# Lab notebook: a minibinder for an alphaproteobacterial DUF2948 domain-containing protein

Target, a DUF2948 domain-containing protein from Alphaproteobacteria: MHDRAGQLRLLARDEADVAVVSALLQDAIIPGADMEFNRKTNQFIIVANRFCWEIPPLDGVKSSDGKPVHERRLCGICIGHVAAVKHHNWPDMRQDALFNLLALRHIDMAEQAGEGVGLQFEFSGGSSLRLLTDEIDITLADLDAGHPTSLQPAHDV

Starting minibinder: SDRELEELLASIEEFAASLDDRYERGLFQIIIAFVRRMMRSGRLTPEGREQLRRVVREFMAAVARDDAPEDDPERRERRAELFALLRELDRLLR

Backbone model:
Amino acid sequence: MHDRAGQLRLLARDEADVAVVSALLQDAIIPGADMEFNRKTNQFIIVANRFCWEIPPLDGVKSSDGKPVHERRLCGICIGHVAAVKHHNWPDMRQDALFNLLALRHIDMAEQAGEGVGLQFEFSGGSSLRLLTDEIDITLADLDAGHPTSLQPAHDV
Amino acid sequence: SDRELEELLASIEEFAASLDDRYERGLFQIIIAFVRRMMRSGRLTPEGREQLRRVVREFMAAVARDDAPEDDPERRERRAELFALLRELDRLLR
Repeated sequence: MHDRAGQLRLLARDEADVAVVSALLQDAIIPGADMEFNRKTNQFIIVANRFCWEIPPLDGVKSSDGKPVHERRLCGICIGHVAAVKHHNWPDMRQDALFNLLALRHIDMAEQAGEGVGLQFEFSGGSSLRLLTDEIDITLADLDAGHPTSLQPAHDV
Repeated sequence: SDRELEELLASIEEFAASLDDRYERGLFQIIIAFVRRMMRSGRLTPEGREQLRRVVREFMAAVARDDAPEDDPERRERRAELFALLRELDRLLR
């Protein structure tokens, strides 16, 4: 069931917005096949399984272990103005490779290097992906009504 | 068919690239990528189709509710074409 009050729809245009997007996407699960650089449009597009941190646990529903049940939703992310994509510690790409997103960071590229903005995705296991852009342009949209999950990502902080 | 769907997605992609509004461009590119993802992975099941159709209908409703300022015939024409493309996408996802 789509509930517009629970559907995430936002546009990020500056560094503070990137921090908000990073918090919303923490522990998103992204199949490698669902990340794509479109050179025709200069866009990088991701379809992620997002943990819905902003939504309280489902009312009256408990897992078999008695834990609260939360939601994950499919979420599309479109980053515009992408000139280049750089990979670090990247495994061989296969359709079933899964990446767990820890953080999205704004990287202020040095003027001496002649580079604009870096948007860096940091994944568990040490992999990272850096997008070289000339401005921050991120669109984020939930794509479904969600699926129950009993596991909340553990960040003992 | 998958061929018809891909041809339509290519048309929507080309049209979306011409939109002035970054948010609208981003949303359409996300929808296009999502449909292509499900086609490539074999996950365009009846459930997946219905989920996509709900998203498409939300966009159709948003386009229909976005009253053009007083008199902008170019914007009105772009919105009419956008609506027609979304309607066709909804039909092919049936």

Every structure and binding effect described here was computed, not measured in a laboratory.

## The middle of helix 2 and the loop-facing side of helix 3

The first variant combined I30F + E58S. It was expected to be a weaker binder than the starting design, which stayed the current lead. In that design, binder I30, in helix 2, lay against the target's G76, I77, C78, T139 and L143, while binder E58, in helix 3, sat only loosely near the target's R4 and R9. The model could not place the variant reliably, so its new contacts are unknown. Phenylalanine is larger than isoleucine and may have fitted poorly among those residues, but the pair of mutations leaves the blame unassigned.

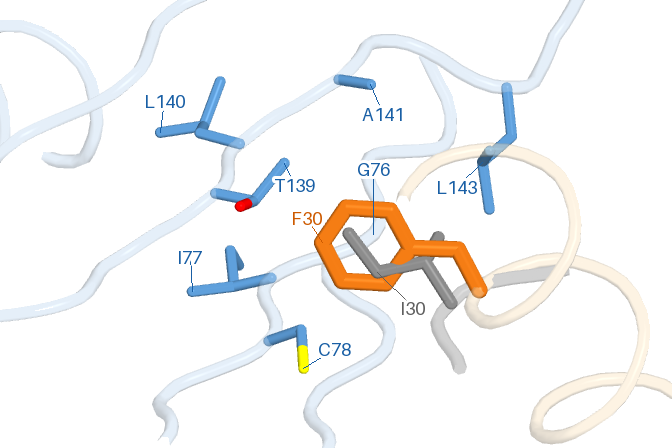
Close-up of I30F, with the old side chain in gray, the new one in orange and the target's G76, I77, C78, T139, L140, A141 and L143 in blue. Here and below, any dashes link polar atoms that lie close in one sampled model; the text goes by what most predictions agree on, which may be fewer bonds.

The next variant changed position 58 alone, with E58N. It was expected to be a stronger binder, and it became the current lead. The glutamate had made only loose contact, whereas the N58 side chain was modelled hydrogen bonding to the target's Q7 and to the backbone of its L143. A neutral amide probably suits these polar partners. The whole pose also shifted: binder R37 gained a salt bridge with the target's E36, while binder L27 and I30 lost their packing against the target's T139. The gain may therefore not belong to the new hydrogen bonds alone.

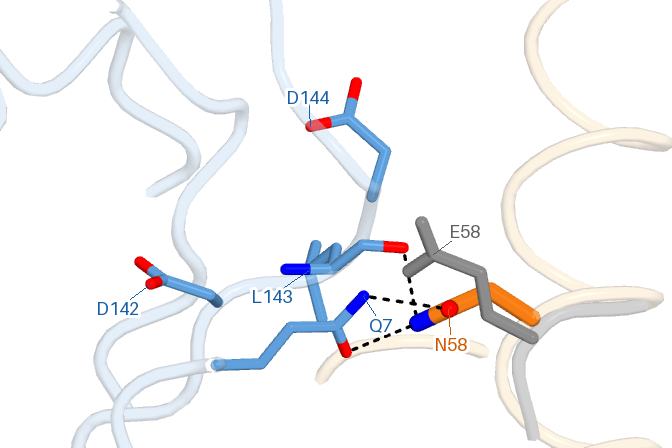
Close-up of E58N, with the old binder laid onto the new pose, beside the target's Q7, D142, L143 and D144.

N58R followed at the same position. This variant was expected to be a much weaker binder, so N58 was kept. Its hydrogen bonds to the target's Q7 and L143 backbone could not be traced in the variant, which had no dependable pose. Arginine is longer than asparagine and carries a positive charge, and one or both features may have been hard to accommodate in this version of the binder.

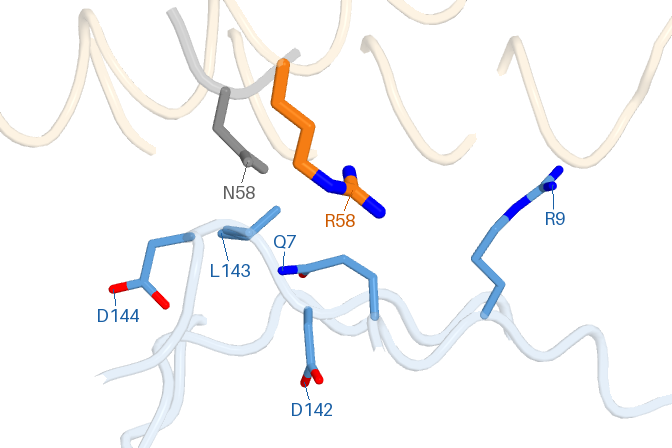
Close-up of N58R beside the target's Q7, R9, D142, L143 and D144.

R37F + N58H then altered both helices at once. A much weaker binder was expected, and the current lead did not change. In the lead, the R37 side chain, in helix 2, hydrogen bonded to the backbone of the target's A33 and formed a salt bridge with the target's E36. N58 held its usual two hydrogen bonds. Neither replacement could be placed with confidence, so the contacts do not show which mutation did the harm.

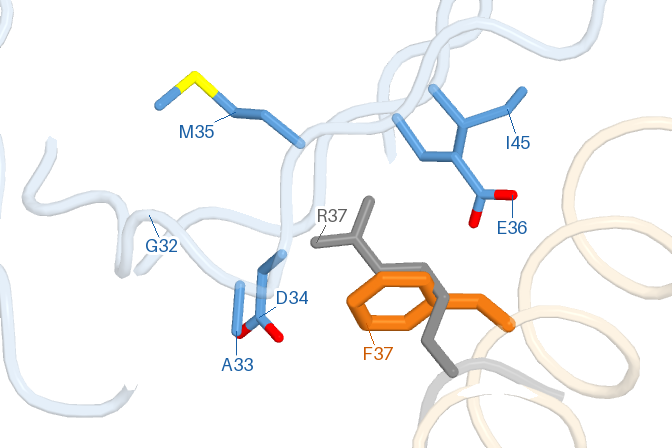
Close-up of R37F beside the target's G32, A33, D34, M35, E36 and I45.

## The outer strands along helix 2

Attention moved to binder R22, near the start of helix 2, with R22Q. The variant was expected to bind about as strongly as the current lead, which was retained. R22 formed salt bridges with the target's E135 and D137 but also sat close to the target's R13, a like charge. Q22 instead hydrogen bonded to R13 and D137 and rested against the target's L11. Losing the attraction to the acids may have been offset by losing the repulsion from R13.

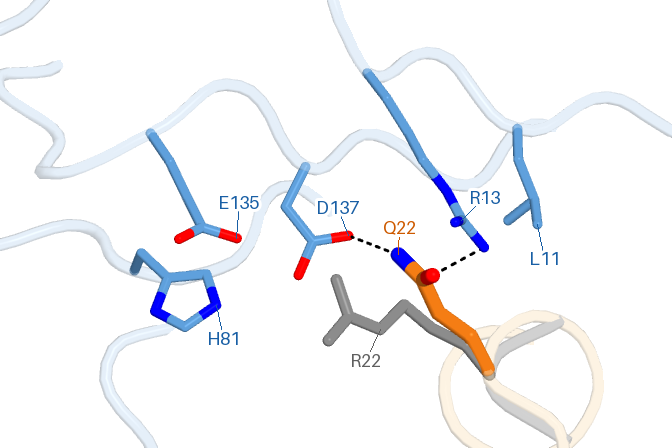
Close-up of R22Q beside the target's L11, R13, H81, E135 and D137.

F34Y, further along helix 2, was also expected to leave binding strength about the same, and F34 stayed in the lead. The phenylalanine packed against the target's V47 and L74; the tyrosine kept V47 but lost L74. The two side chains share an aromatic ring, which may be why the added hydroxyl made little difference.

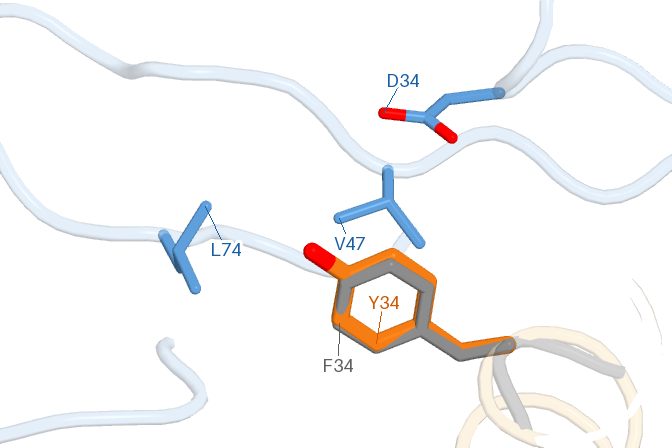
Close-up of F34Y beside the target's D34, V47 and L74.

Y23L + I30Q changed two helix 2 residues together. This variant was expected to be a much weaker binder and was not carried forward. Binder Y23 had lain against the target's R9, L11, T139 and A141, and binder I30 against its G76, I77, C78 and L143. With no reliable pose, the replacements' contacts are unknown. Putting polar glutamine in a largely nonpolar setting is a plausible cause, but the loss of the tyrosine ring could have contributed too.

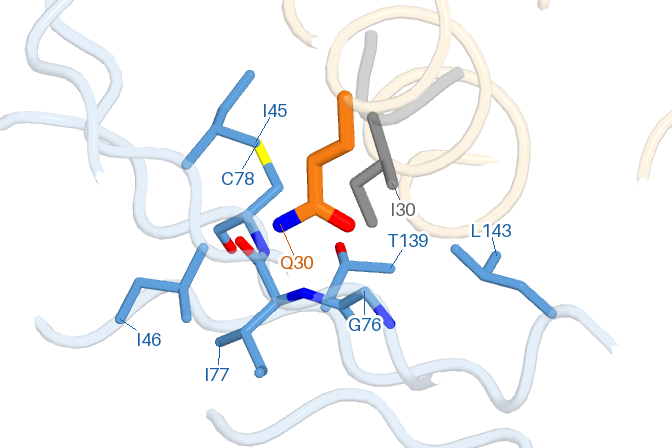
Close-up of I30Q, with the variant laid onto the earlier design's pose, beside the target's I45, I46, G76, I77, C78, T139 and L143.

R22D returned to the start of helix 2 and reversed the charge there. Even so, predicted binding was about equal to that of the lead, which remained in place. D22 gave up the salt bridges with the target's E135 and D137, but formed one with the target's R13 and touched its L11. The target offers both charges here, so either sign can probably find a partner.

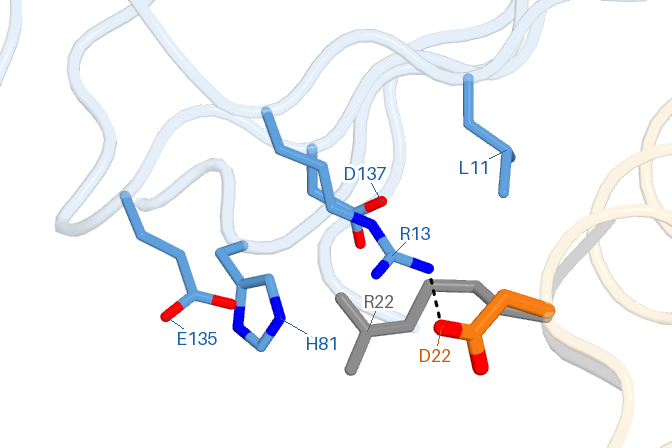
Close-up of R22D beside the target's L11, R13, H81, E135 and D137.

## The acidic edge, and the far end of helix 3

R37V + V55F paired a change in helix 2 with one in helix 3. It was expected to be a much weaker binder, and both original residues stayed. R37 had its contacts with the target's A33 backbone and E36, while binder V55 packed against the target's L143. The variant's pose was not dependable. Valine is too short to reach as far as arginine, but V55F changed as well, so the cause remains open.

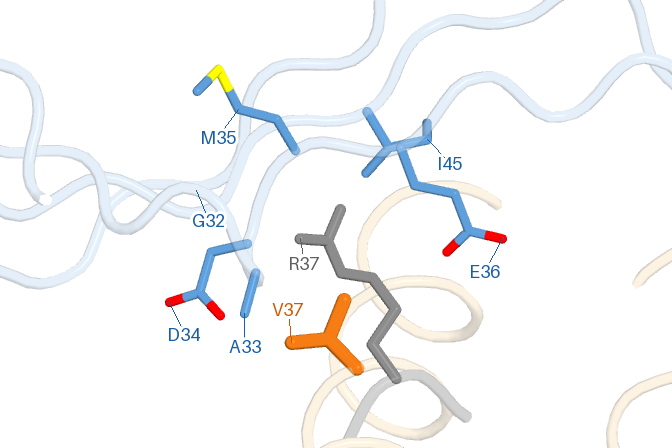
Close-up of R37V beside the target's G32, A33, D34, M35, E36 and I45.

R65Q, near the end of helix 3, was expected to leave binding about the same, and R65 was retained. The arginine had only loose contact with the target's D3, R4 and A5, while the glutamine settled against R4. With so little contact at stake, a small effect is unsurprising.

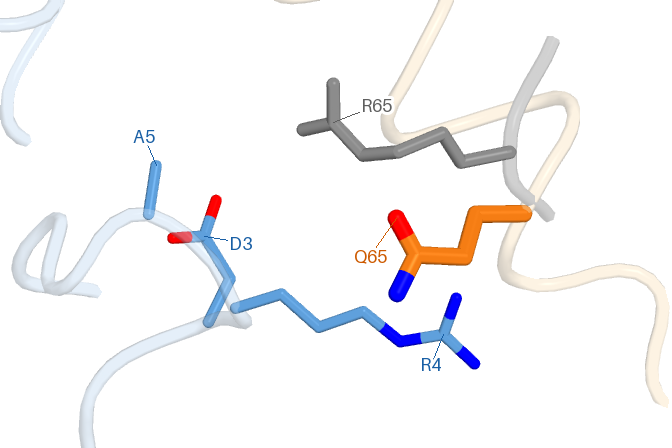
Close-up of R65Q beside the target's D3, R4 and A5.

R37Y tested position 37 with no accompanying mutation. The variant was expected to be a much weaker binder, so the arginine stayed. Its hydrogen bond to the target's A33 backbone and its salt bridge with E36 had no visible replacement, because Y37 could not be placed reliably. A bulky, rigid aromatic ring may be a poor fit at this site.

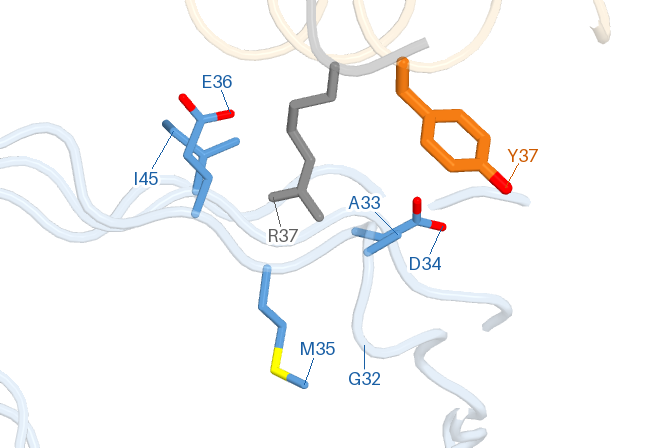
Close-up of R37Y beside the target's G32, A33, D34, M35, E36 and I45.

R37M was tried next at the same site. It was expected to be a much stronger binder and became the current lead. M37 gave up the salt bridge and hydrogen bond, but packed against the target's D34, M35, E36 and I45. Methionine is nonpolar like valine, yet longer, and more flexible than an aromatic residue, which may let it follow this surface. The lost charge pairing was evidently not essential in the model.

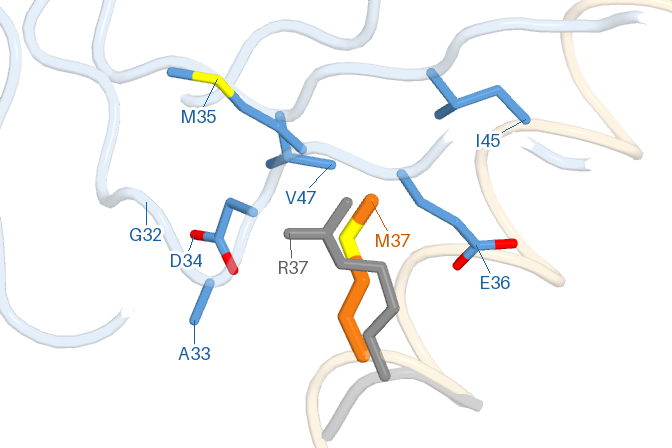
Close-up of R37M beside the target's G32, A33, D34, M35, E36, I45 and V47.

## Helix 2 over T139, and helix 3 over L143

G26D + L27T replaced two neighbors in helix 2. This variant was expected to be a stronger binder than the R37M design, and it became the current lead. G26 had offered little contact, whereas D26 hydrogen bonded to the target's T139 and packed against T139 and C78. Position 27 touched the target only lightly before and after. Binder N58 also gained packing on the target's L143, while Y23 lost L11 and I30 lost I77. The new polar contact from D26 is a likely contributor, but the mutations were never separated.

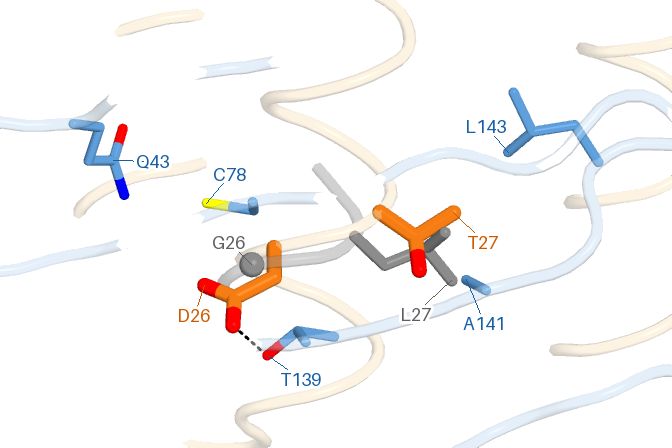
Close-up of G26D and L27T beside the target's Q43, C78, T139, A141 and L143.

R22Q was repeated in this new background. Again, binding was expected to be about as strong as before, and R22 stayed. The arginine's salt bridge with the target's D137 gave way to hydrogen bonds from Q22 to R13 and D137, plus packing on L11. Binder D21 also gained a salt bridge with the target's R9. As before, the gains and losses seem to balance.

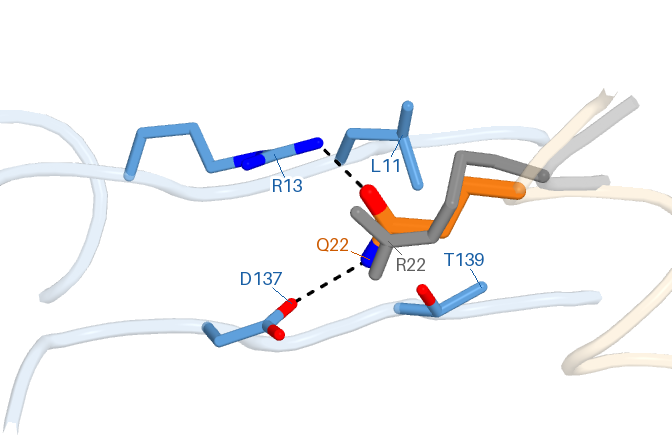
Close-up of R22Q beside the target's L11, R13, D137 and T139.

Y23F removed only a hydroxyl, and the variant was expected to match the lead, which was left unchanged. Y23 packed against the target's R9; F23 did the same and also reached L10, L11 and T139. Keeping the aromatic ring may explain the tolerance, though the contacts do not explain why the extra packing brought no predicted benefit.

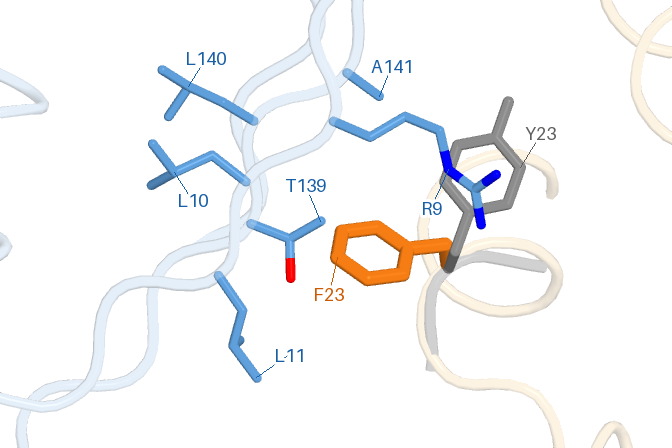
Close-up of Y23F beside the target's R9, L10, L11, T139, L140 and A141.

Q29R + N58R put an arginine in each of two helices. Predicted binding was about the same as the lead's, and neither mutation was adopted. R29 kept the hydrogen bond to the target's Q43 and added packing on T41 and Q43. R58 kept the hydrogen bond to Q7 but lost the one to the L143 backbone. Arginine at 58 thus appeared tolerable here, unlike in the earlier background; the altered surroundings or the companion Q29R may account for that.

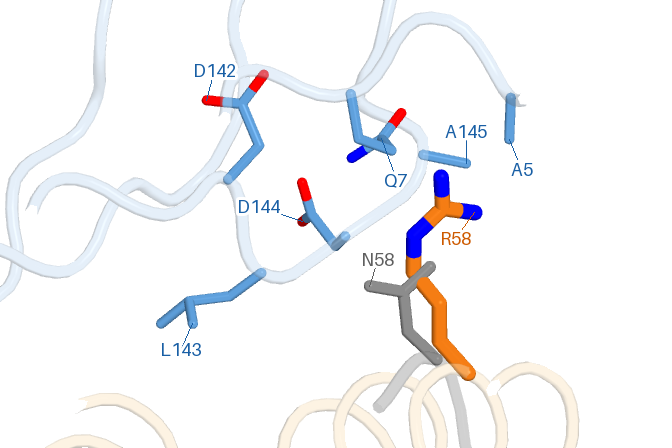
Close-up of N58R beside the target's A5, Q7, D142, L143, D144 and A145.

The best design overall was therefore the lead carrying E58N, R37M, G26D and L27T, expected to be a much stronger binder than the starting design.

Final minibinder: SDRELEELLASIEEFAASLDDRYERDTFQIIIAFVRMMMRSGRLTPEGREQLRRVVRNFMAAVARDDAPEDDPERRERRAELFALLRELDRLLR

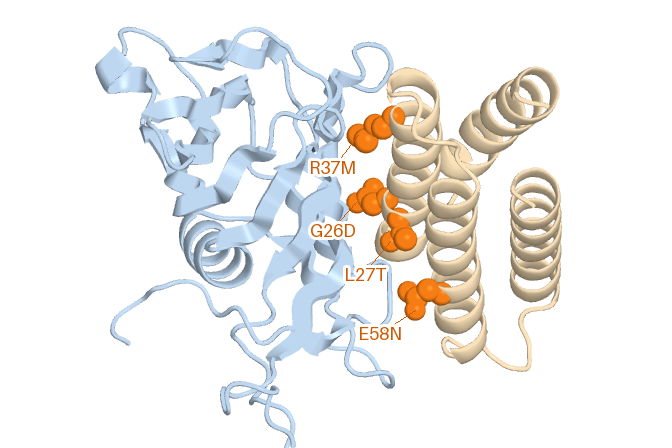
The whole final complex, with the target in pale blue, the binder in pale orange and the side chains that differ from the start shown as orange spheres.

## What this target wants from a binder

The predictions favor a helix 2 that lays nonpolar side chains across the target's strands. Binder I30 meets the target's I45, G76, C78 and L143, and F34 meets V47 and L74. Isoleucine is the safer choice at 30, since variants with phenylalanine or glutamine there fared worse, though each carried a second mutation. Position 34 accepts either phenylalanine or tyrosine. An aromatic residue also serves at 23, beside the target's R9; leucine there was tried only alongside I30Q.

Position 37 was the most sensitive site. The predictions favor a long, flexible, nonpolar methionine against the target's D34, M35, E36 and I45. Tyrosine alone was strongly disfavored, as were the variants containing phenylalanine or valine, although those two were never tested singly. Nearby, binder R40 and R43 still offer positive charge to the target's E36 and D34.

At 58, asparagine is favored for its hydrogen bonds to the target's Q7 and L143 backbone. Arginine there is a risk that depends on the rest of the design. D26 and T27 are favored as a pair, with D26 making the clearer contact, at the target's T139. Positions 22 and 65 leave more freedom: arginine, glutamine and aspartate were all about equal at 22, as were arginine and glutamine at 65.